A binder for this site on Immunity protein 50, from an unclassified Pseudoxanthomonas, faces a mixed surface. Leucine and phenylalanine side chains share the target's strands with arginines, while the neighboring loops carry aspartates, so nonpolar groups and both signs of charge lie close together.

The target sequence is: MGMGMDWMLAVDNPQALAAFPAGIGVLPVDLHEVMLHRDGPSVRLRFDLAVVPDPLPARWDKEANRTQVRLACFGVRDFALTGFDTLIAGQLAARRVDDAWEVTFTASGVVLRMQALLLRVESLSGYLHSGEDD

The starting design is an 81-residue minibinder: MEKIREYAKKEAKELNLEEYADAIANIIIDADKKGNLPLSSALKDAEKAMDELELSESDENKFYVVFVKAFPALKAWKASQ

Co-folded model of the target and the binder:
């Protein structure tokens, strides 16, 4: 739980996360997608949080119990991803290193590392997790 | 202010975004006119201005890289004055 473990503190548009309580960025996330784009370069991570914002956005399903996050990472260097699977629950972390963020994600059999100049929450959406879809 | 355009033009050229270098520089200059804003506030203003440019997804990815490189350069230049 030390400094640089909470990826939410590394986000450069923190107003996008204002409705979440402090400290939830140290909780495990369920990683769904890693998308690489050479322009930038940029990497987008799509993952789920087991919490929802409070208050719940009016346009979300009132029964939503998960938040899907699309996190965009720009100016990416030294990207490496080892392993990938159909269920990837792990620890996403970010820490400041010089003029960049070192972003890591670690799960059983999956390791992601990169550096990025800018981290931005691109979108948040709510959905109802049925228990059968995991 | 011409140094801001030089920085933006340099970074935009490296990313094949030179067509928008003046627009990006203006966004950074306009954010600076509001005082010594932190990156997060300047980025919020830059996103609003960027939406008016109607960039492709590829060019939006490049915009963020040019912005994040040029904005600290402006702050460093002002500190050296």
């Amino acid at each position: 739980m030390g400094m640089g473990m909470d990826w939410m503190l590394a986000v450069d548009n923190p107003q996008a996360l204002a409705a979440f309580p402090a400290g939830i960025g140290v909780l495990p996330v369920d990683l769904h997608e890693v998308m690489l784009h050479r322009d930038g370069p940029s990497v987008r991570l799509r993952f789920d949080l087991a919490v929802v914002p409070d208050p719940l956005p009016a346009r979300w399903d009132k029964e939503a119990n998960r938040t899907q996050v699309r996190l965009a990472c720009f100016g990416v260097r030294d990207f490496a991803l080892t392993g990938f699977d159909t269920l990837i629950a792990g620890q996403l972390a970010a820490r400041r290193v010089d003029d960049a963020w070192e972003v890591t994600f670690t799960a059983s059999g999956v390791v992601l590392r990169m550096q990025a100049l800018l981290l931005r929450v691109e979108s948040l959406s709510g959905y109802l997790h049925s228990g059968e879809d995991d | 202010m011409e140094k801001i355009r030089e920085y933006a033009k340099k970074e935009a050229k490296e990313l094949n975004l030179e067509e928008y270098a003046d627009a990006i520089a203006n966004i950074i200059i306009d954010a600076d006119k509001k005082g010594n804003l932190p990156l997060s506030s300047a980025l919020k203003d830059a996103e609003k201005a960027m939406d008016e440019l109607e960039l492709s997804e590829s060019d939006e990815n490049k915009f963020y890289v040019v912005f994040v490189k040029a904005f600290p350069a402006l702050k460093a230049w002002k500190a050296s004055q």

All structures here are computed, and every effect on binding is a judgment drawn from the modelled interface, with nothing measured.

At the start, the binder's helix 3 sets S40 against target P14, L43 against target D12 and L118, and E47 against target R120. On helix 4, S58, N61 and K62 gather around target D39, while Y64, V65, V68 and K69 cover the region of target F74, L117 and L118. Each variant makes one change to the working design, meaning the best binder up to that point.

Judged against the working design, E47L confers greatly diminished predicted binding. The binder's glutamate on helix 3 lies against target R120 and forms a salt bridge with it. With leucine there, the binder cannot be placed reliably on the target, so there are no new contacts to read. A reasonable inference is that a hydrocarbon side chain leaves the arginine without a needed polar partner. E47 stays.

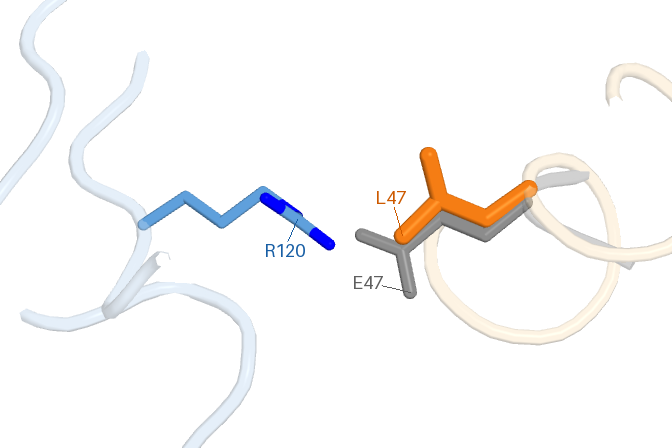
E47L is shown near target R120, with the variant laid onto the earlier design's pose, the old side chain in gray, the new one in orange and the target residue in blue. The close-ups each come from a single predicted structure, whose polar contacts are dashed; some don't hold up in repeat predictions, and the text doesn't count them.

Computationally, the binder carrying S41A binds comparably to the working design. Neither serine nor alanine at this helix 3 position keeps up any contact with the target, so the lost hydroxyl apparently has no part in the interface. The change is not kept.

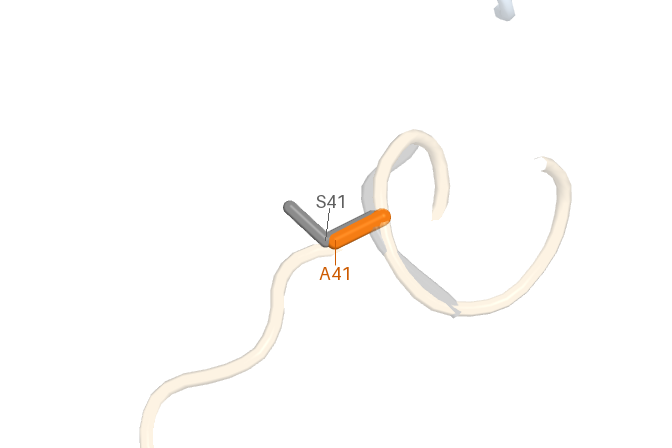
S41A is shown, with no target residue close enough to draw.

In comparison to the working design, the binder carrying S58G shows a gain in predicted affinity. The serine on helix 4 rests against target D39 and hydrogen bonds to it, whereas glycine only grazes target H37 and D39. Nearby, binder N61 now settles against target S42. Removing the side chain may let this part of the helix seat more closely, which could be worth more than the hydrogen bond. S58G joins the working design.

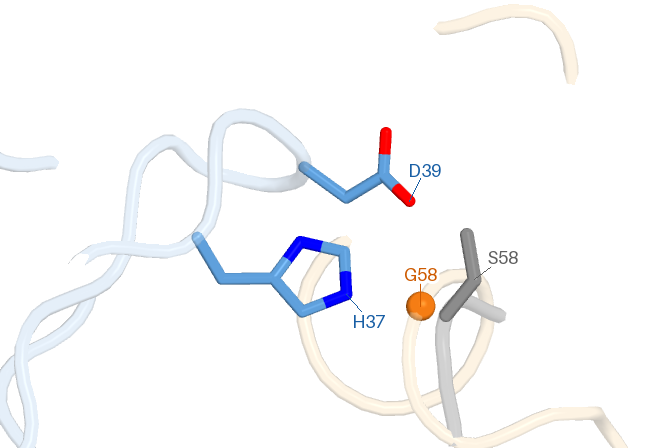
S58G is shown with target H37 and D39.

The expectation is that E47D weakens binding. Aspartate keeps the salt bridge to target R120 but, being one methylene shorter, no longer lies along the arginine as glutamate does. Charge alone therefore seems insufficient here, and the reach of the side chain probably matters too. Glutamate is retained.

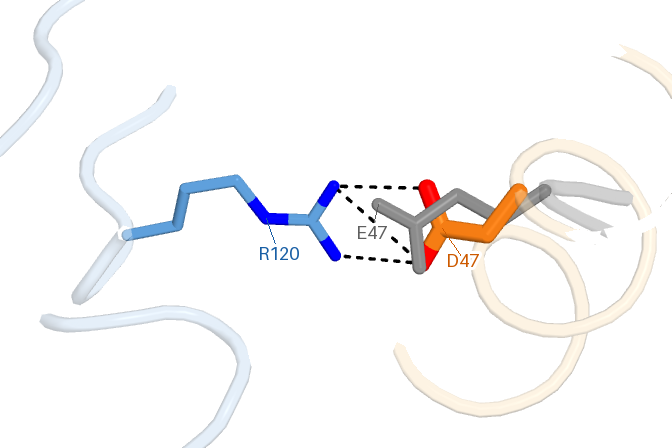
E47D is shown with target R120.

Upon G58N, the complex is predicted to form less readily. The glycine's light touch on target H37 and D39 gives way to an asparagine with no lasting target contact, and binder N61 loses its close fit against target S42. That fit appears with glycine and is missing with both serine and asparagine, which supports the idea that a side chain here hinders seating. The working design keeps G58.

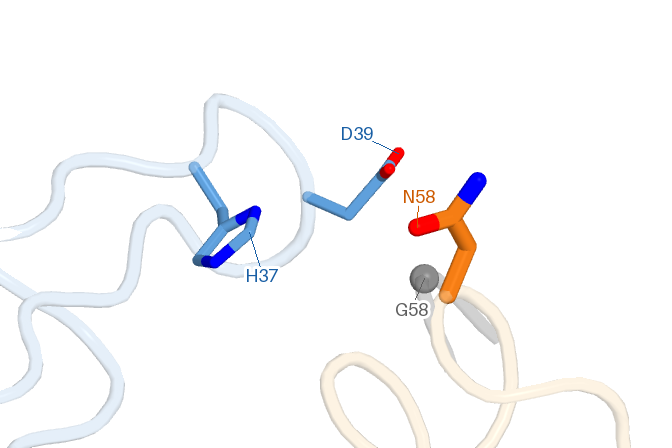
G58N is shown with target H37 and D39.

Set against the working design, V68N confers much weaker computed binding. The valine on helix 4 sits against target L117 and L118, and the asparagine variant yields no dependable binding arrangement. The two side chains are similar in size, so polarity is the likely problem: an amide pressed against leucine side chains gives up water and gets no hydrogen bonds in return. V68 stays.

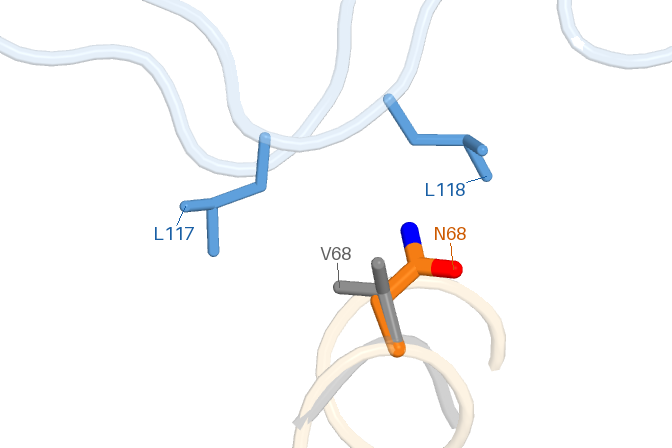
V68N is shown with target L117 and L118, the variant laid onto the earlier design's pose.

In the calculation, the binder carrying A42L binds unfavorably compared with the working design. This helix 3 position has no consistent contact with the target as either alanine or leucine, so the contacts do not explain the loss. The change is dropped.

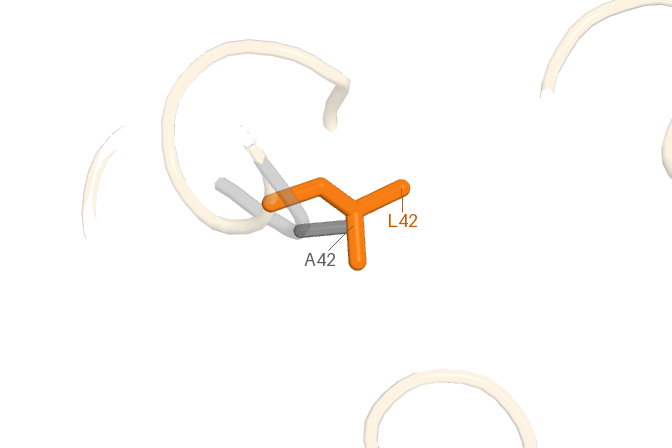
A42L is shown, with no target residue near enough to include.

Relative to the working design, the binder carrying A73Q shows a gain in modelled affinity. Neither the alanine nor the glutamine on helix 4 engages the target steadily, although elsewhere binder L39 comes to rest against target D12. Any benefit appears to be indirect, and the contacts leave its mechanism open. A73Q is carried forward alongside S58G.

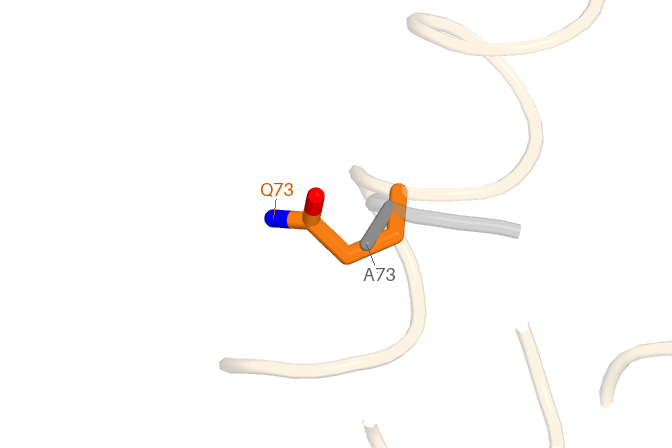
A73Q is shown, with no target residue within drawing range.

K62L is expected to weaken binding sharply. Leucine lies against target D39 just as the lysine does, but on helix 3, binder L39 and L43 come away from target D12 and binder E47 no longer fits closely against target R120. Although the lysine shows no salt bridge in the working design, its positive charge may suit the neighboring aspartate and help orient the whole binder. K62 is retained.

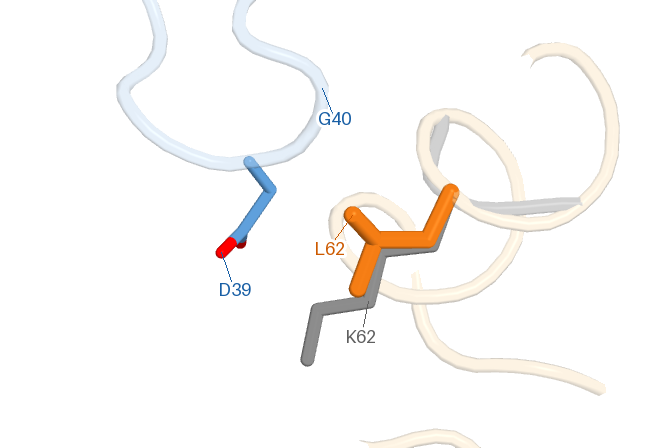
K62L is shown with target D39 and G40.

With S40D, the modelled complex forms far less readily. The serine on helix 3 only brushes target D12, P14 and Q15. Aspartate presses against target D12 and N13 and gains a salt bridge to target R120, but it also puts a negative charge beside that of D12. Binder L39 and L43 lose their hold on target D12, and binder E47 loses its close fit with target R120. Repulsion and the disturbed contacts plausibly outweigh the new salt bridge, and S40 stays.

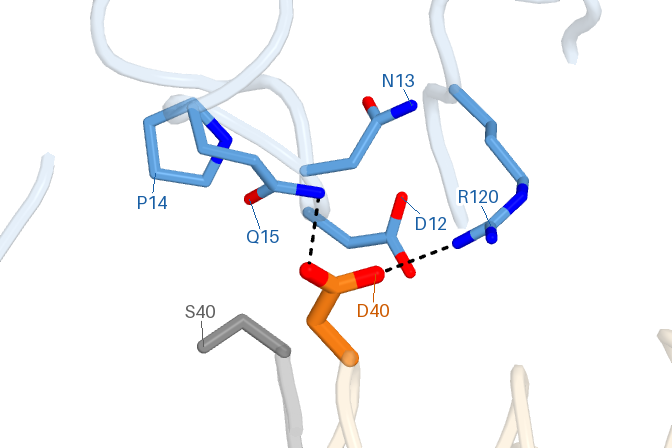
S40D is shown with target D12, N13, P14, Q15 and R120.

Judged against the working design, E47Q confers diminished predicted binding. Glutamine has about the reach of glutamate but no charge, and a hydrogen bond to target R120 replaces the salt bridge and close packing. Binder K62 gains a salt bridge to target D39, which does not make up the difference. Taken with the aspartate variant, this suggests that the position needs both length and charge. The change is not adopted.

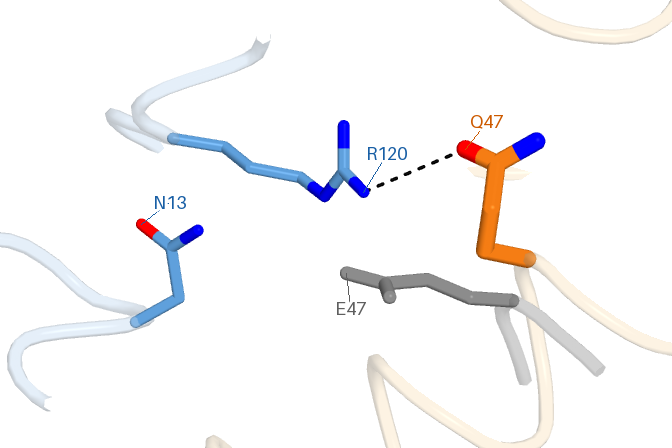
E47Q is shown with target N13 and R120.

Computationally, the binder carrying P72Q binds favorably compared with the working design. The proline on helix 4 has no regular partner on the target, while glutamine reaches target D99, lying against it and hydrogen bonding to its backbone. The gain comes even though binder L39 leaves target D12 and binder V68 leaves target L118. The new link to the loop is a likely cause, and replacing a proline may also steady the helix. P72Q joins S58G and A73Q in the working design.

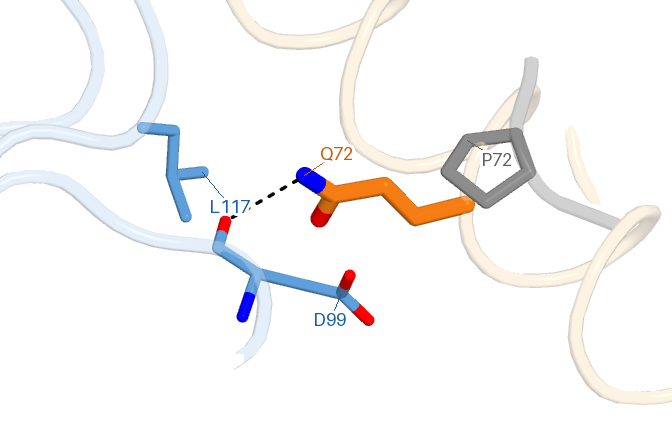
P72Q is shown with target D99 and L117.

In comparison to the working design, the binder carrying V65H shows a large loss of predicted affinity. Valine on helix 4 nestles among target G40, F74 and G75. Histidine keeps both glycine contacts and hydrogen bonds to the backbone of G40, but loses F74. The interface also shifts: binder L39, L43 and V68 pick up target D12, N13 and L118, respectively, while binder K44 parts from target Q15. The added contacts apparently cannot replace a compact nonpolar side chain against the phenylalanine, and V65 stays.

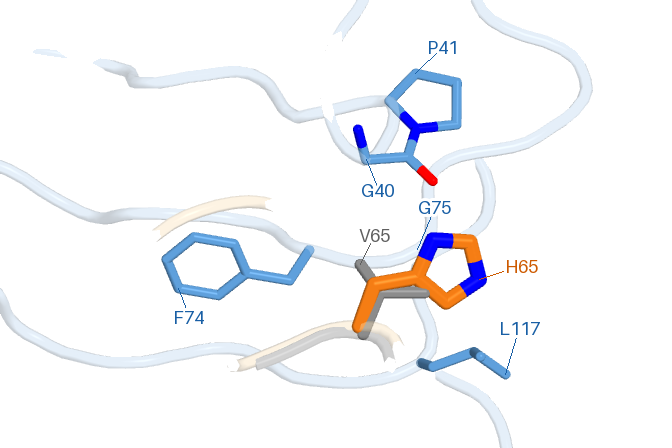
V65H is shown with target G40, P41, F74, G75 and L117.

The prediction is that K69Y weakens binding greatly. Both lysine and tyrosine at this helix 4 position lean on target L117, but with tyrosine, binder Q72, one turn along, no longer lies against target D99. The rigid ring may interfere with the glutamine, or the lysine's charge may be useful near that acidic loop. This variant cannot separate the two, and it is set aside.

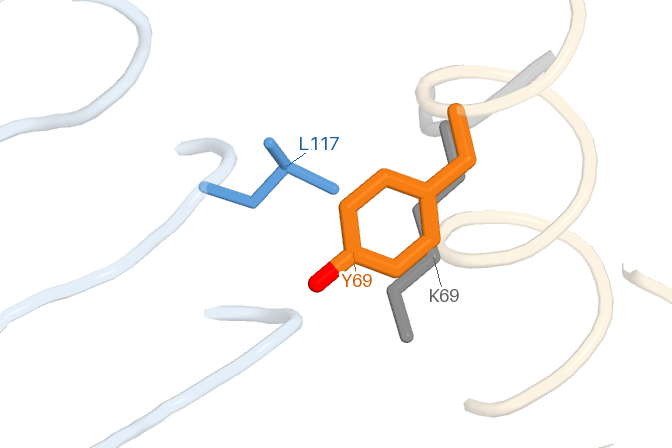
K69Y is shown with target L117.

Upon E47Q, now made in the design that contains Q72, the complex is predicted to form less readily. Where glutamate has a salt bridge and a snug fit with target R120, glutamine this time only skims it. Binder K44 loses target Q15, and binder V68 trades target L117 for L118. The neutral amide falls short in both backgrounds, which strengthens the case for a negative charge. E47 is kept.

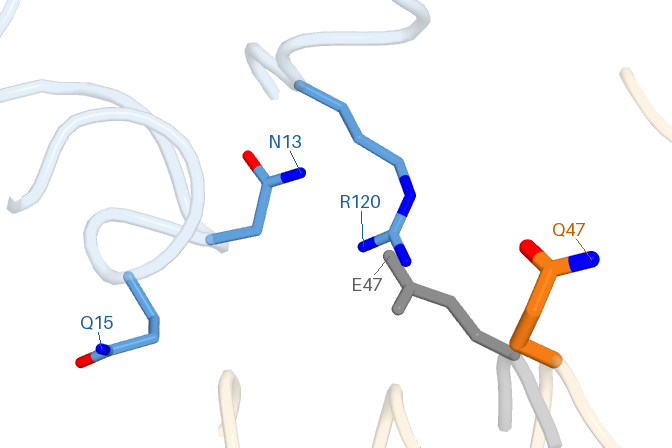
E47Q is shown with target N13, Q15 and R120.

Weighed against the working design, Y64V confers diminished computed binding. The tyrosine on helix 4 spans target F74, L118 and R120 and hydrogen bonds to the arginine. Valine holds on to F74 and L118, and binder V68 regains target L118, but this position no longer reaches R120. Tyrosine probably suits the spot because its ring covers the nonpolar residues while its hydroxyl serves the charged one. Y64 stays.

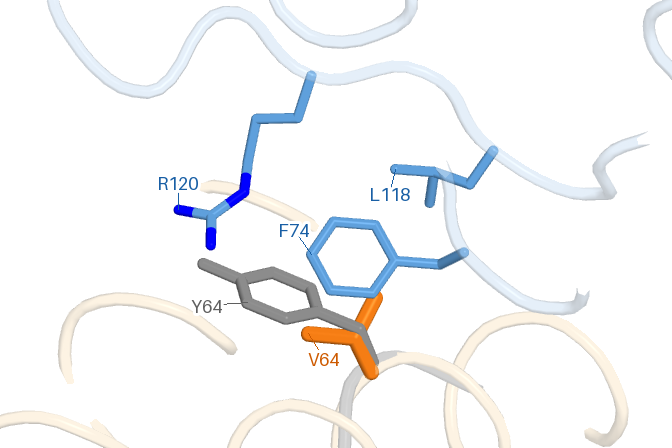
Y64V is shown with target F74, L118 and R120.

As modelled, the binder carrying E57Y binds comparably to the working design. The glutamate on helix 4 makes only glancing contact with target M35, H37 and R44, whereas tyrosine lies against all of them and hydrogen bonds to R44. The fuller contact brings no clear benefit, perhaps because it is offset by losing a negative charge near the arginine. The change is not carried forward.

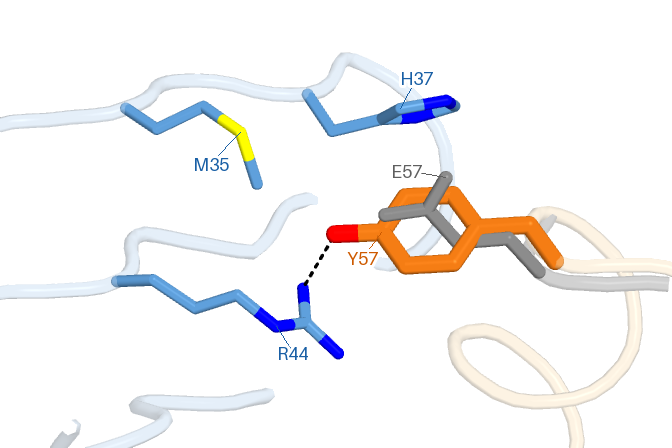
E57Y is shown with target M35, H37 and R44.

Relative to the working design, the binder carrying Q72E shows a large loss of expected affinity. Glutamine rests on target D99 and hydrogen bonds to its backbone, but glutamate finds no stable contact. Binder K44 also loses target Q15, and binder V68 slips from target L117 to L118. The shapes are nearly the same, so the likely reasons are that the carboxylate cannot donate a hydrogen bond and is repelled by the aspartate. Q72 is retained.

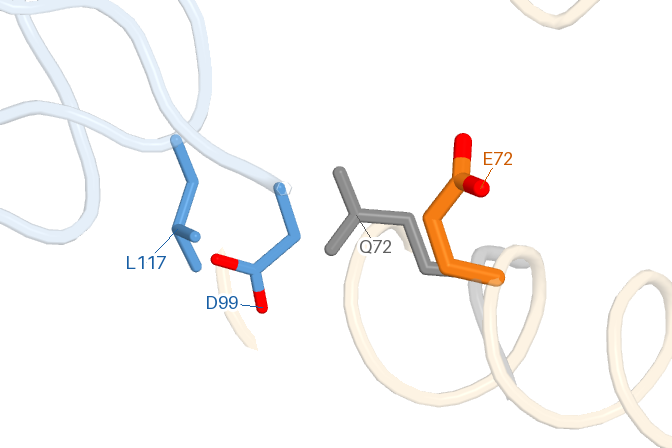
Q72E is shown with target D99 and L117.

The best design overall carries S58G, P72Q and A73Q. It is predicted to bind far better than the starting design, and its interface is modelled with confidence.

Its sequence is: MEKIREYAKKEAKELNLEEYADAIANIIIDADKKGNLPLSSALKDAEKAMDELELSEGDENKFYVVFVKAFQQLKAWKASQ

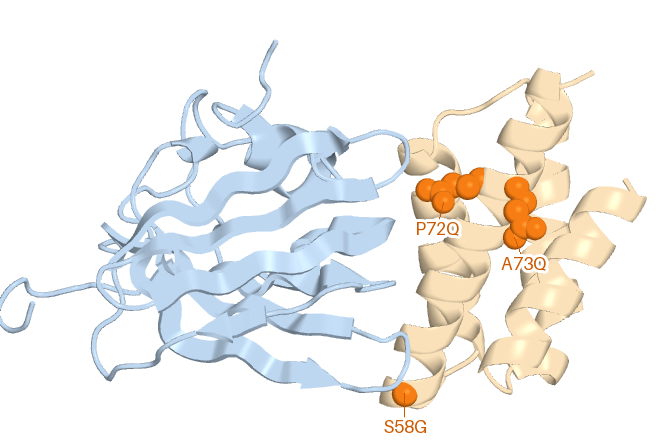
The whole final complex is shown with the target in pale blue, the binder in pale orange and the side chains that differ from the start as orange spheres.

For this target, the predictions favor nonpolar cover over target F74, L117 and L118, supplied by compact valines at binder positions 65 and 68 and a tyrosine at 64 that also reaches target R120. Around that center they favor matched polar groups: glutamate at binder position 47, with the charge and length for target R120, lysine at 62 beside target D39, lysine at 69 along target L117, and glutamine at 72 for the backbone of target D99. Glycine is preferred at binder position 58, and glutamine at 73 helps without a direct contact. Binder L43, against target D12 and L118, and binder N61, hydrogen bonded to target S42 and R44, also belong to the interface, though no variant tests them.

The predictions disfavor acidic side chains at binder positions 40 and 72, which face target aspartates, as well as polar replacements for the valines, a shorter or uncharged residue at 47, and leucine at 62 or tyrosine at 69 in place of lysine. They also give little reason to pursue an extra hydrogen bond or salt bridge for its own sake, especially where it disturbs the packing already in place.